The target is a bacterial ester cyclase.

Target sequence: MTGERNKQIVARFYEQAINDRDLEAVDRYLSEGFVHNGEPRGRAGQRAAIALFLDAFPDLGHTIAFSLAEDDLVAARQGWEGTHAGSFLGVAPTGKRVSFTSTAVLRIEAGQIAEVWDEADMLSVLAQVGALKLGGGSGGKA

Starting binder sequence: MTPEMKFEILLILAQNLHKIPPRYIDHEDYMEALDFMEDLYEKNKDNFTDAQKERLEALFEALRRQ

Predicted starting complex, target first:
Amino acid sequence: MTGERNKQIVARFYEQAINDRDLEAVDRYLSEGFVHNGEPRGRAGQRAAIALFLDAFPDLGHTIAFSLAEDDLVAARQGWEGTHAGSFLGVAPTGKRVSFTSTAVLRIEAGQIAEVWDEADMLSVLAQVGALKLGGGSGGKA
Amino acid sequence: MTPEMKFEILLILAQNLHKIPPRYIDHEDYMEALDFMEDLYEKNKDNFTDAQKERLEALFEALRRQ
Repeated sequence: MTGERNKQIVARFYEQAINDRDLEAVDRYLSEGFVHNGEPRGRAGQRAAIALFLDAFPDLGHTIAFSLAEDDLVAARQGWEGTHAGSFLGVAPTGKRVSFTSTAVLRIEAGQIAEVWDEADMLSVLAQVGALKLGGGSGGKA
Repeated sequence: MTPEMKFEILLILAQNLHKIPPRYIDHEDYMEALDFMEDLYEKNKDNFTDAQKERLEALFEALRRQ
């Protein structure tokens, strides 16, 4: 039961914050001292991070391919998609569609997400929008 | 974007580049990606803590040795 509840907390957070674009989900689901990859980010920091991604990809969508739970941890394999319609990391909007994945492990404490360890394919995003070349080694130029 | 987010995105980008096996990326493309990250770092480093700067500079140095 605890594992299923914890997976639902994680799924509801991403659904509300990303797919519903409801940044108040940060206050509902994240602990006040929320930690991202070892860095104290807090609620305000995570709200700003999500806002940045939604500004760059206003149609950003999120899915969970699968999740696993044990004790206070949830592991989630996540998919992301969106259109590069705003500035991202200094790259002017290109109108290009991006699709990328991440894997996260999230620690739940007192019914809230207290910490996440997240590995996302951000370099691939930059390549898909044309800011970098990450093709096969022999074919960097045609 | 806050300084903390820029620091974390730079860490993620560096980790992404590190994980590409050398045979799957031209050296020129590898160095262009590293230059992109270092330019982003230089534009923002005055807002980073000394610990954050030390960590990122060590990562970039390690990536250049590769």

All structures and effects described here come from computational prediction, and none has been confirmed by experiment.

## Variant 1: position 24

Q: What does Y24G, in a loop of the binder, do to the starting design?

A: Affinity is expected to stay about the same. Tyr24 only grazes target Gly135 and Gly136, as does the glycine, so the ring seems to contribute little. The starting design remains the template, the best design so far, on which the next change is made.

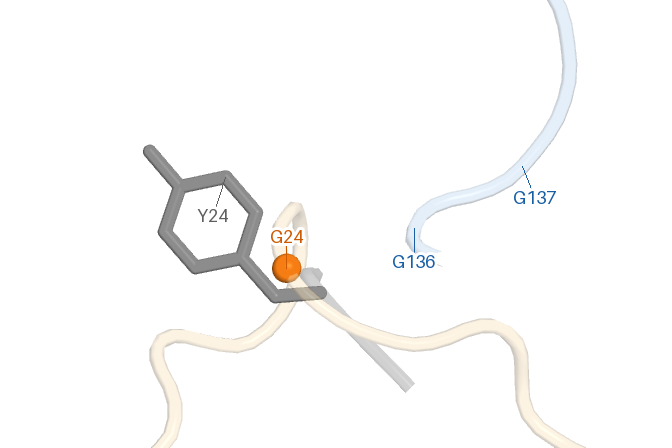
Y24G near target Gly136 and Gly137, with the old side chain in gray, the new one in orange and target residues in blue. Dashes in these pictures mark polar contacts in a single prediction; the description keeps to bonds found in a majority of the models.

## Variant 2: position 12

Q: How does the binder respond to I12T in its first helix?

A: The change is expected to enhance affinity, and it enters the template. Threonine is smaller and more polar than isoleucine, yet both rest against target Met122. The contacts therefore leave the gain unexplained.

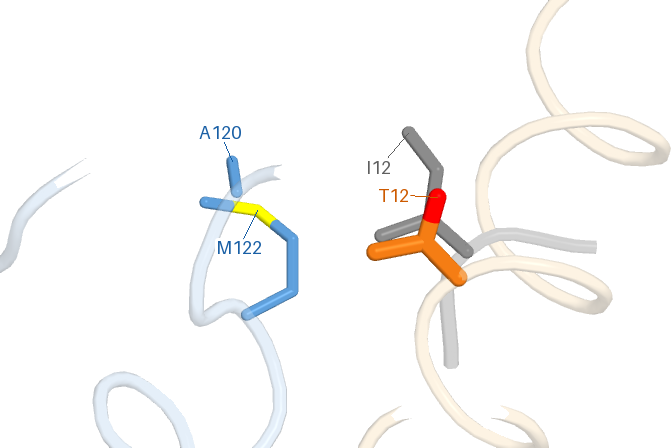
I12T beside target Ala120 and Met122.

## Variant 3: position 16

Q: What follows from N16E, one turn further along helix 1?

A: Reduced affinity is expected, so Asn16 stays. The asparagine hydrogen-bonds to the backbone of target Ala120, Met122 and Leu123. Glutamate keeps the last two bonds but loses the first, and brings a negative charge close to target Asp121. Binder Leu17 also loses contact with target Leu123. The longer side chain probably fits this backbone less well, with repulsion adding to the cost.

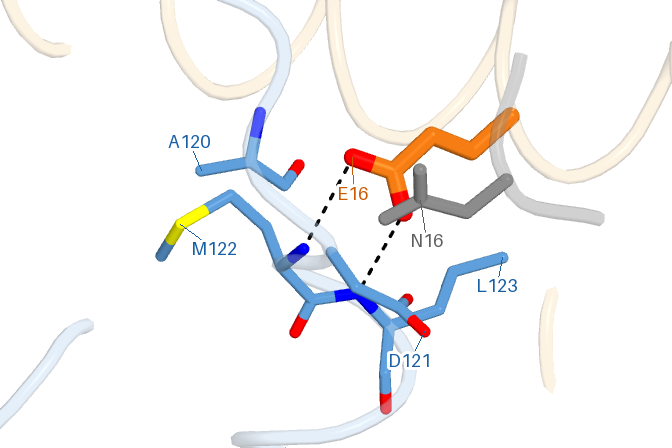
N16E with target Ala120, Asp121, Met122 and Leu123.

## Variant 4: positions 9, 13 and 25

Q: What happens when I9L and L13F in helix 1 accompany the loop change I25M?

A: The trio is expected to reduce affinity sharply and is set aside. In the template, Ile9 meets target Leu89, Leu13 nestles against target Met122, Leu123 and Leu126, and Ile25 skims target Leu134 and Gly135. The variant cannot be placed reliably on the target, so its contacts are unknown. A ring at position 13 might crowd its neighbours, but no single change can be blamed.

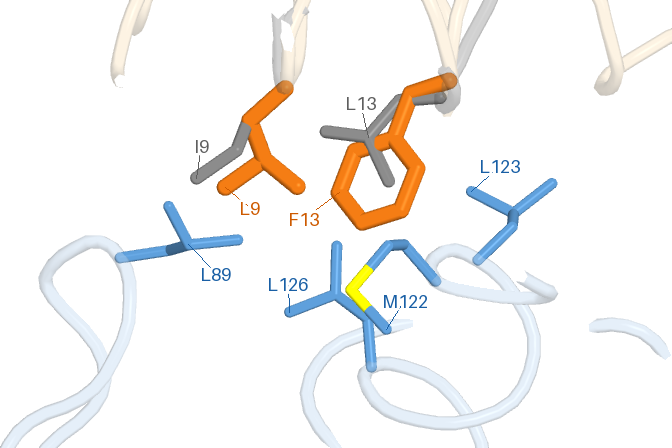
L13F and I9L laid onto the earlier design's pose, with target Leu89, Met122, Leu123 and Leu126.

## Variant 5: positions 16, 25 and 29

Q: How do N16Q in helix 1, I25P in the loop and D29E in helix 2 fare together?

A: A large drop in affinity is expected, and the template stands. No dependable binding arrangement emerges. Glutamine preserves the amide of Asn16 but adds a carbon, which could misalign its bonds to the target backbone. Proline also restricts the loop, and glutamate lengthens a side chain that lay against target Lys133, so the cause remains open.

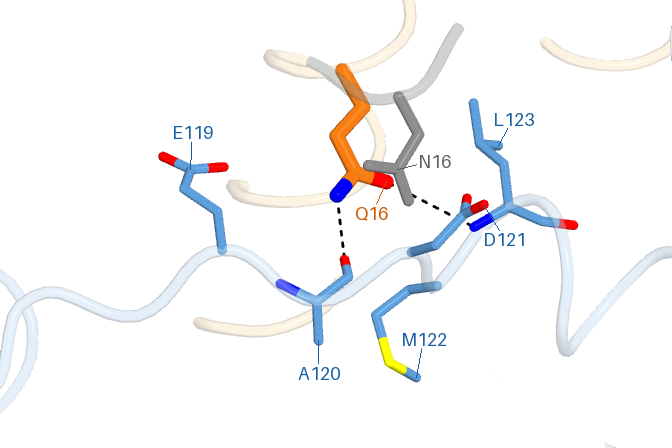
N16Q with the target stretch from Glu119 to Leu123.

## Variant 6: positions 5, 7 and 24

Q: What is the effect of M5L and F7Y in helix 1, combined with Y24D in the loop?

A: Together they are expected to enhance affinity, and all three are carried forward. Leu5 covers target Ala49 and Leu52, as methionine did. Tyr7, like the phenylalanine, only brushes target Glu39, while Asp24 adds a faint touch on target Leu134 to those on Gly135 and Gly136. Such similar contacts do not reveal where the benefit arises.

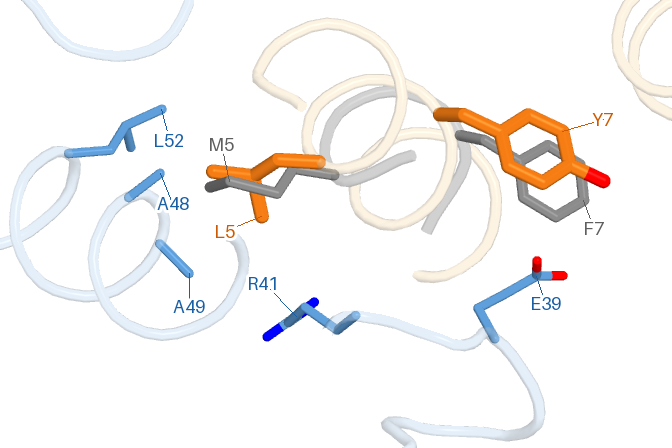
M5L and F7Y near target Glu39, Arg41, Ala48, Ala49 and Leu52.

## Variant 7: positions 9 and 26

Q: What comes of pairing I9F in helix 1 with D26P in the loop?

A: Enhanced affinity is expected, and the pair joins the template. Ile9 reached only target Leu89, whereas Phe9 also reaches Leu52, Phe53, Phe88 and Met122. Position 26 trades target Lys141 for Gly135. Elsewhere, binder Leu5 shifts from target Leu52 to Ala48, and binder Asp29 and Glu32 pick up target Leu134 and Leu132, respectively. An aromatic ring filling a hydrophobic pocket is a plausible explanation, though proline may also help by stiffening the loop.

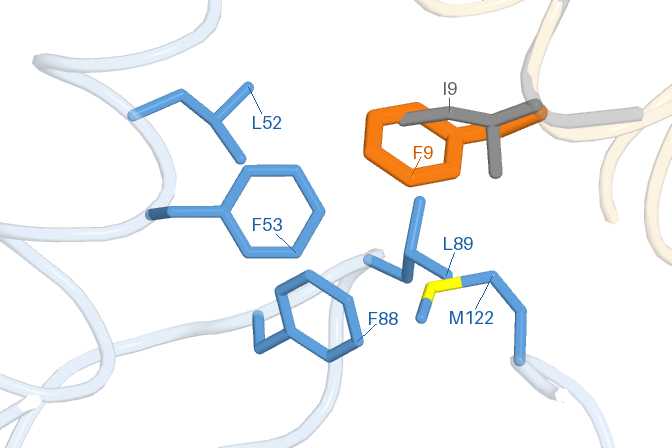
I9F among target Leu52, Phe53, Phe88, Leu89 and Met122.

## Variant 8: positions 29, 37 and 66

Q: How does the design fare with D29N and M37I in helix 2, plus Q66R at the C-terminus?

A: This set is expected to enhance affinity and becomes part of the template. Asn29 stays against target Lys133 and Leu134, but its backbone hydrogen-bond partner is Leu134, where aspartate used Gly135. Binder Ile20 gains contact with Leu134 too, while binder Met1, Phe9 and Glu32 lose target Leu89, Phe88 and Leu132, respectively. Position 37 still hardly reaches target Leu123, and position 66 has no lasting contact. A better grip around Leu134 may be responsible, although D29N is not tested alone.

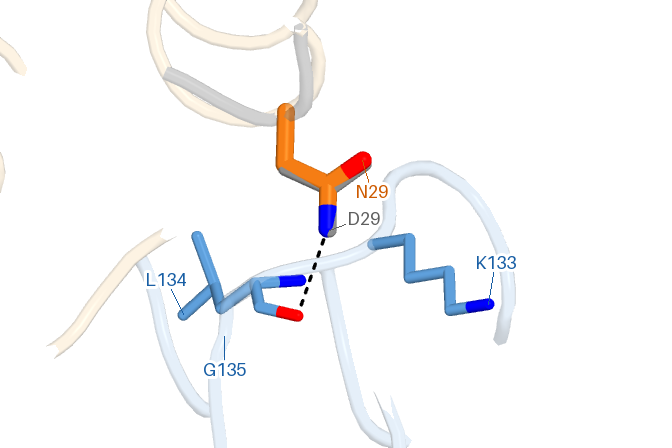
D29N beside target Lys133, Leu134 and Gly135.

## Variant 9: positions 13 and 25

Q: What results from L13I in helix 1 together with I25L in the loop?

A: These swaps are expected to reduce affinity, and neither is kept. Ile13 retains target Leu123 and Leu126 but lets go of Met122. Leu25 still meets target Leu134, yet binder Ile20 and Asn29 lose their hold on it, hydrogen bond included. Leucine and isoleucine differ only in branching, which suggests that shape matters at one or both sites.

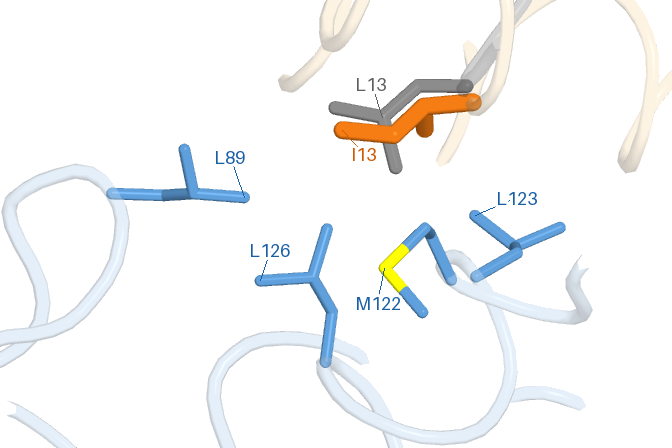
L13I with target Leu89, Met122, Leu123 and Leu126.

## Variant 10: positions 5 and 33

Q: What do L5F in helix 1 and A33N in helix 2 do in combination?

A: Affinity is expected to fall steeply, so the template is unchanged. Phe5 gives up target Ala48, keeps Ala49 and extends to Leu52 and Phe53, the very residues that binder Phe9 now loses. The two rings may compete for one space. Where Ala33 made only glancing contacts, Asn33 leans on target Leu132 and hydrogen-bonds to the Lys133 backbone, while binder Ile20 loses target Leu134. Either change could be costly despite its new contacts.

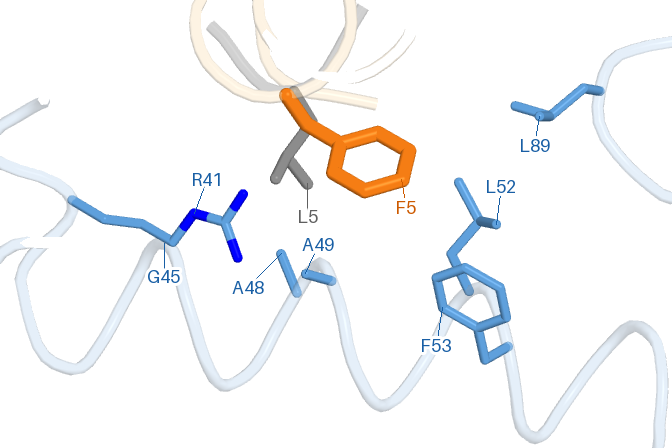
L5F near target Ala48, Ala49, Leu52 and Phe53.

## Variant 11: position 58

Q: What does A58G in the binder's third helix do?

A: Essentially no change in affinity is expected, and the template keeps Ala58. Neither residue makes steady contact with the target. Glycine generally destabilizes helices, but no penalty is apparent here.

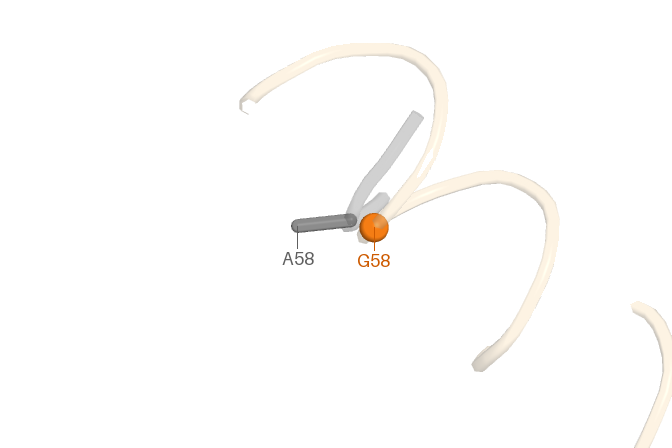
A58G, with no target residue close enough to be drawn.

## Variant 12: positions 16 and 55

Q: How does N16H in helix 1 fare alongside R55K in helix 3?

A: The pair is expected to reduce affinity greatly and is dropped. His16 stays against target Leu123 and hydrogen-bonds to Glu119, but forfeits all of the asparagine's backbone bonds. Binder Thr12 also loses target Met122, Ile20 loses target Leu134, and Asn29 loses its hydrogen bond. Position 55 is off the interface either way, so the likelier cause is another larger residue failing to match Asn16.

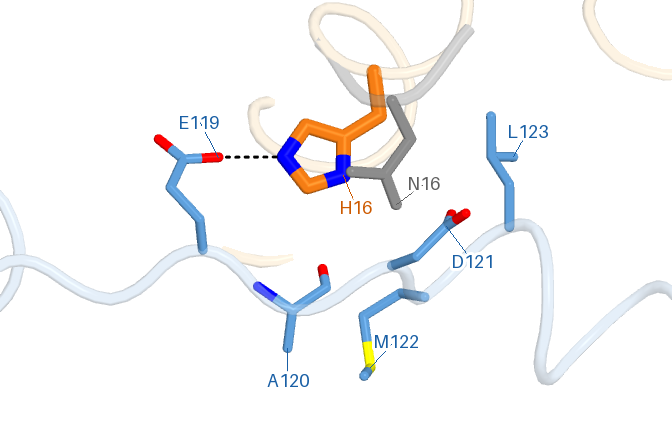
N16H with the target stretch from Glu119 to Leu123.

## Variant 13: positions 8, 24 and 25

Q: What happens with E8G in helix 1 and the loop changes D24M and I25T?

A: They are expected to reduce affinity and are not adopted. Glu8 hydrogen-bonds to target His36, lies against Glu39 and forms a salt bridge with Arg41, and glycine does none of this. Met24 merely grazes target Leu134, while Thr25 keeps that contact and adds a bond to its backbone. Losing the Glu8 network is a reasonable, though unisolated, explanation.

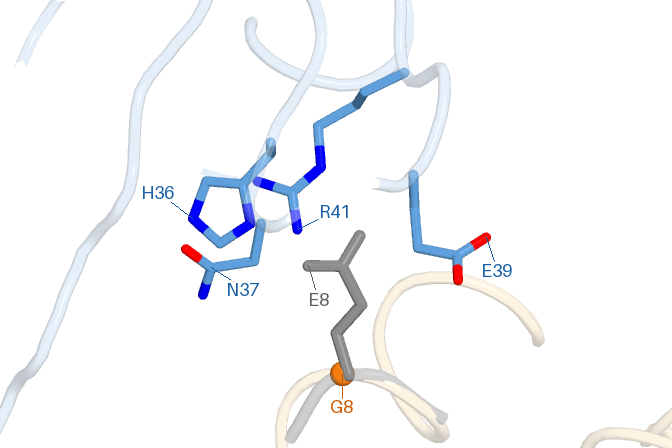
E8G near target His36, Asn37, Glu39 and Arg41.

## Variant 14: position 2

Q: What is the effect of T2S, near the binder's N-terminus?

A: Expected affinity is much as before, and Thr2 remains. Neither side chain engages the target consistently. Binder Glu4 comes near the like-charged target Glu39, with no evident cost.

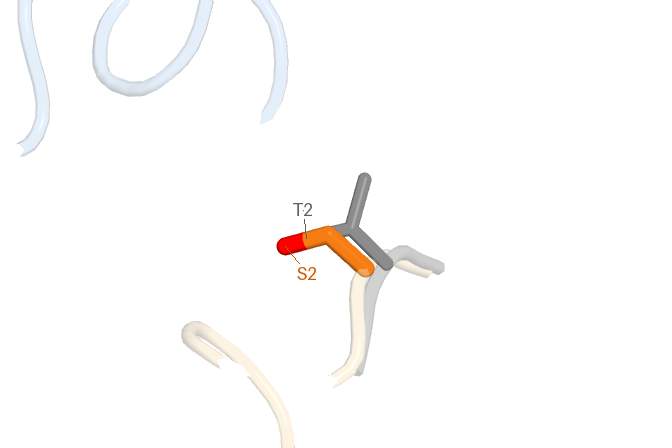
T2S, with no target residue near enough to be shown.

## Variant 15: positions 5, 8 and 17

Q: How do three helix 1 changes, L5Y, E8D and L17V, act together?

A: A major reduction in affinity is expected, and none is retained. Tyr5 adds target Arg41 and Leu52 to the Ala48 and Ala49 that leucine covered, while binder Met1 loses Leu52. The shorter Asp8 keeps its bonds to target His36 and Arg41 but no longer reaches Glu39. Val17 still meets target Leu123, and binder Ile20 again loses target Leu134. As with Phe5, a ring may be too bulky here, but the other changes could contribute.

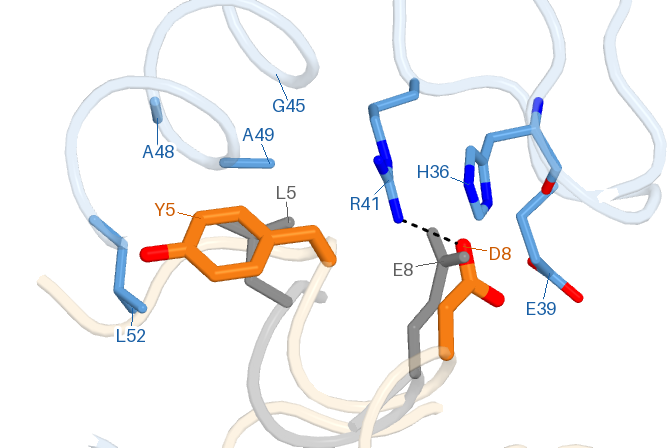
L5Y and E8D with target His36, Glu39, Arg41, Ala48, Ala49 and Leu52.

## Variant 16: position 36

Q: What follows from F36Q in the binder's second helix?

A: This change is expected to reduce affinity, so Phe36 stays. The ring spans target Leu126 and Leu132, whereas glutamine reaches only Leu132. A polar amide is probably a poor cover for two leucines.

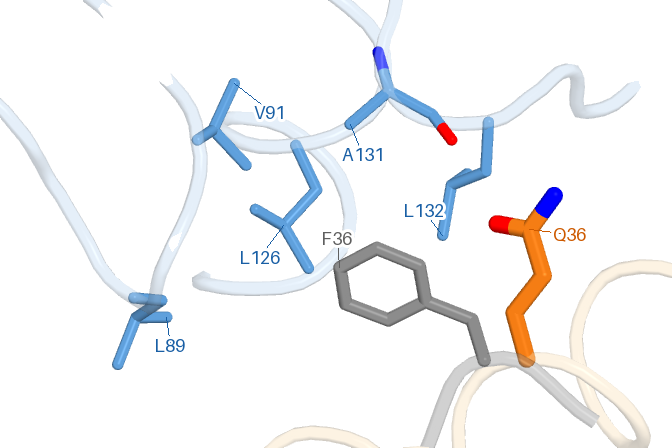
F36Q near target Leu89, Val91, Leu126 and Leu132.

## Variant 17: position 19

Q: What does K19G do at the end of helix 1?

A: It is expected to leave affinity roughly unchanged, and the template keeps Lys19. Glycine removes the salt bridge to target Glu119 and makes no lasting contact of its own. The bridge apparently adds little, as is common for charge pairs exposed to water.

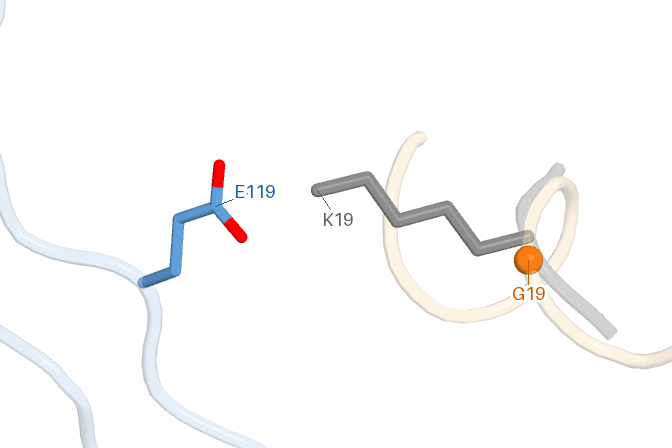
K19G beside target Glu119.

## Variant 18: positions 9, 20 and 36

Q: What comes of F9P in helix 1, I20V in the loop and F36E in helix 2?

A: Sharply reduced affinity is expected, and the template stands. The variant has no trustworthy placement on the target. Proline removes the pocket-filling ring and may distort the helix, valine shortens a side chain that met target Leu134, and glutamate puts a charge where a ring covered target Leu126 and Leu132. Their separate costs are unknown.

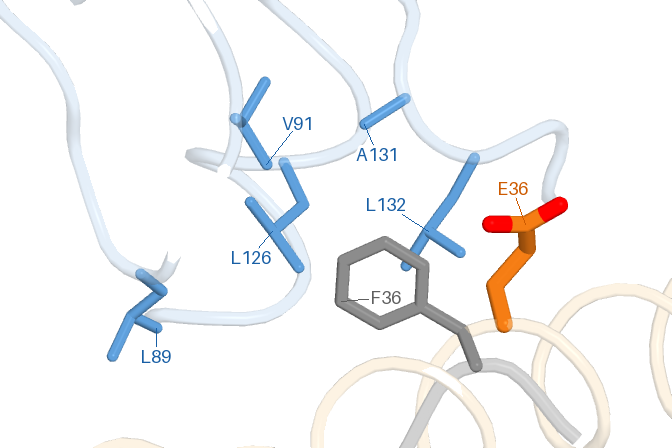
F36E near target Leu89, Val91, Leu126 and Leu132.

## The final design

The best design overall is variant 8, which carries M5L, F7Y, I9F, I12T, Y24D, D26P, D29N, M37I and Q66R. Its interface is modelled with confidence, and it is expected to enhance affinity greatly over the start.

Final binder sequence: MTPELKYEFLLTLAQNLHKIPPRDIPHENYMEALDFIEDLYEKNKDNFTDAQKERLEALFEALRRR

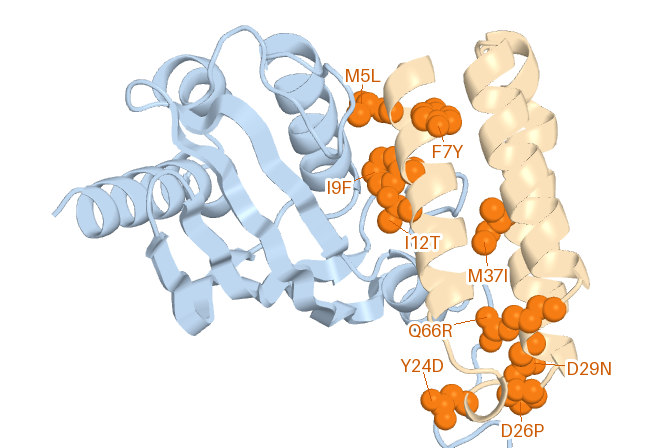
The whole final complex, with the target in pale blue, the binder in pale orange and side chains that differ from the start as orange spheres.

## What this target wants

The predictions favor well-fitted hydrophobic side chains at the centre: binder Phe9 among target Leu52, Phe53, Leu89 and Met122, Leu13 against Met122, Leu123 and Leu126, and Phe36 across Leu126 and Leu132. At position 12, threonine is preferred to isoleucine.

They also favor precise polar partners: binder Asn16 for the backbone of target Ala120, Met122 and Leu123, and Glu8 for target His36 and Arg41. Binder Ile20, Ile25 and Asn29 gather around target Leu134, a hold that loosens in several lower-ranked variants. Positions 2, 19, 24 and 58 appear tolerant.

The predictions argue against larger residues at position 16, polar ones at 36, rings in place of Leu5, and reshaping Leu13 or removing the Glu8 side chain. The evidence is clearest at 16 and 36, where changes are tested alone.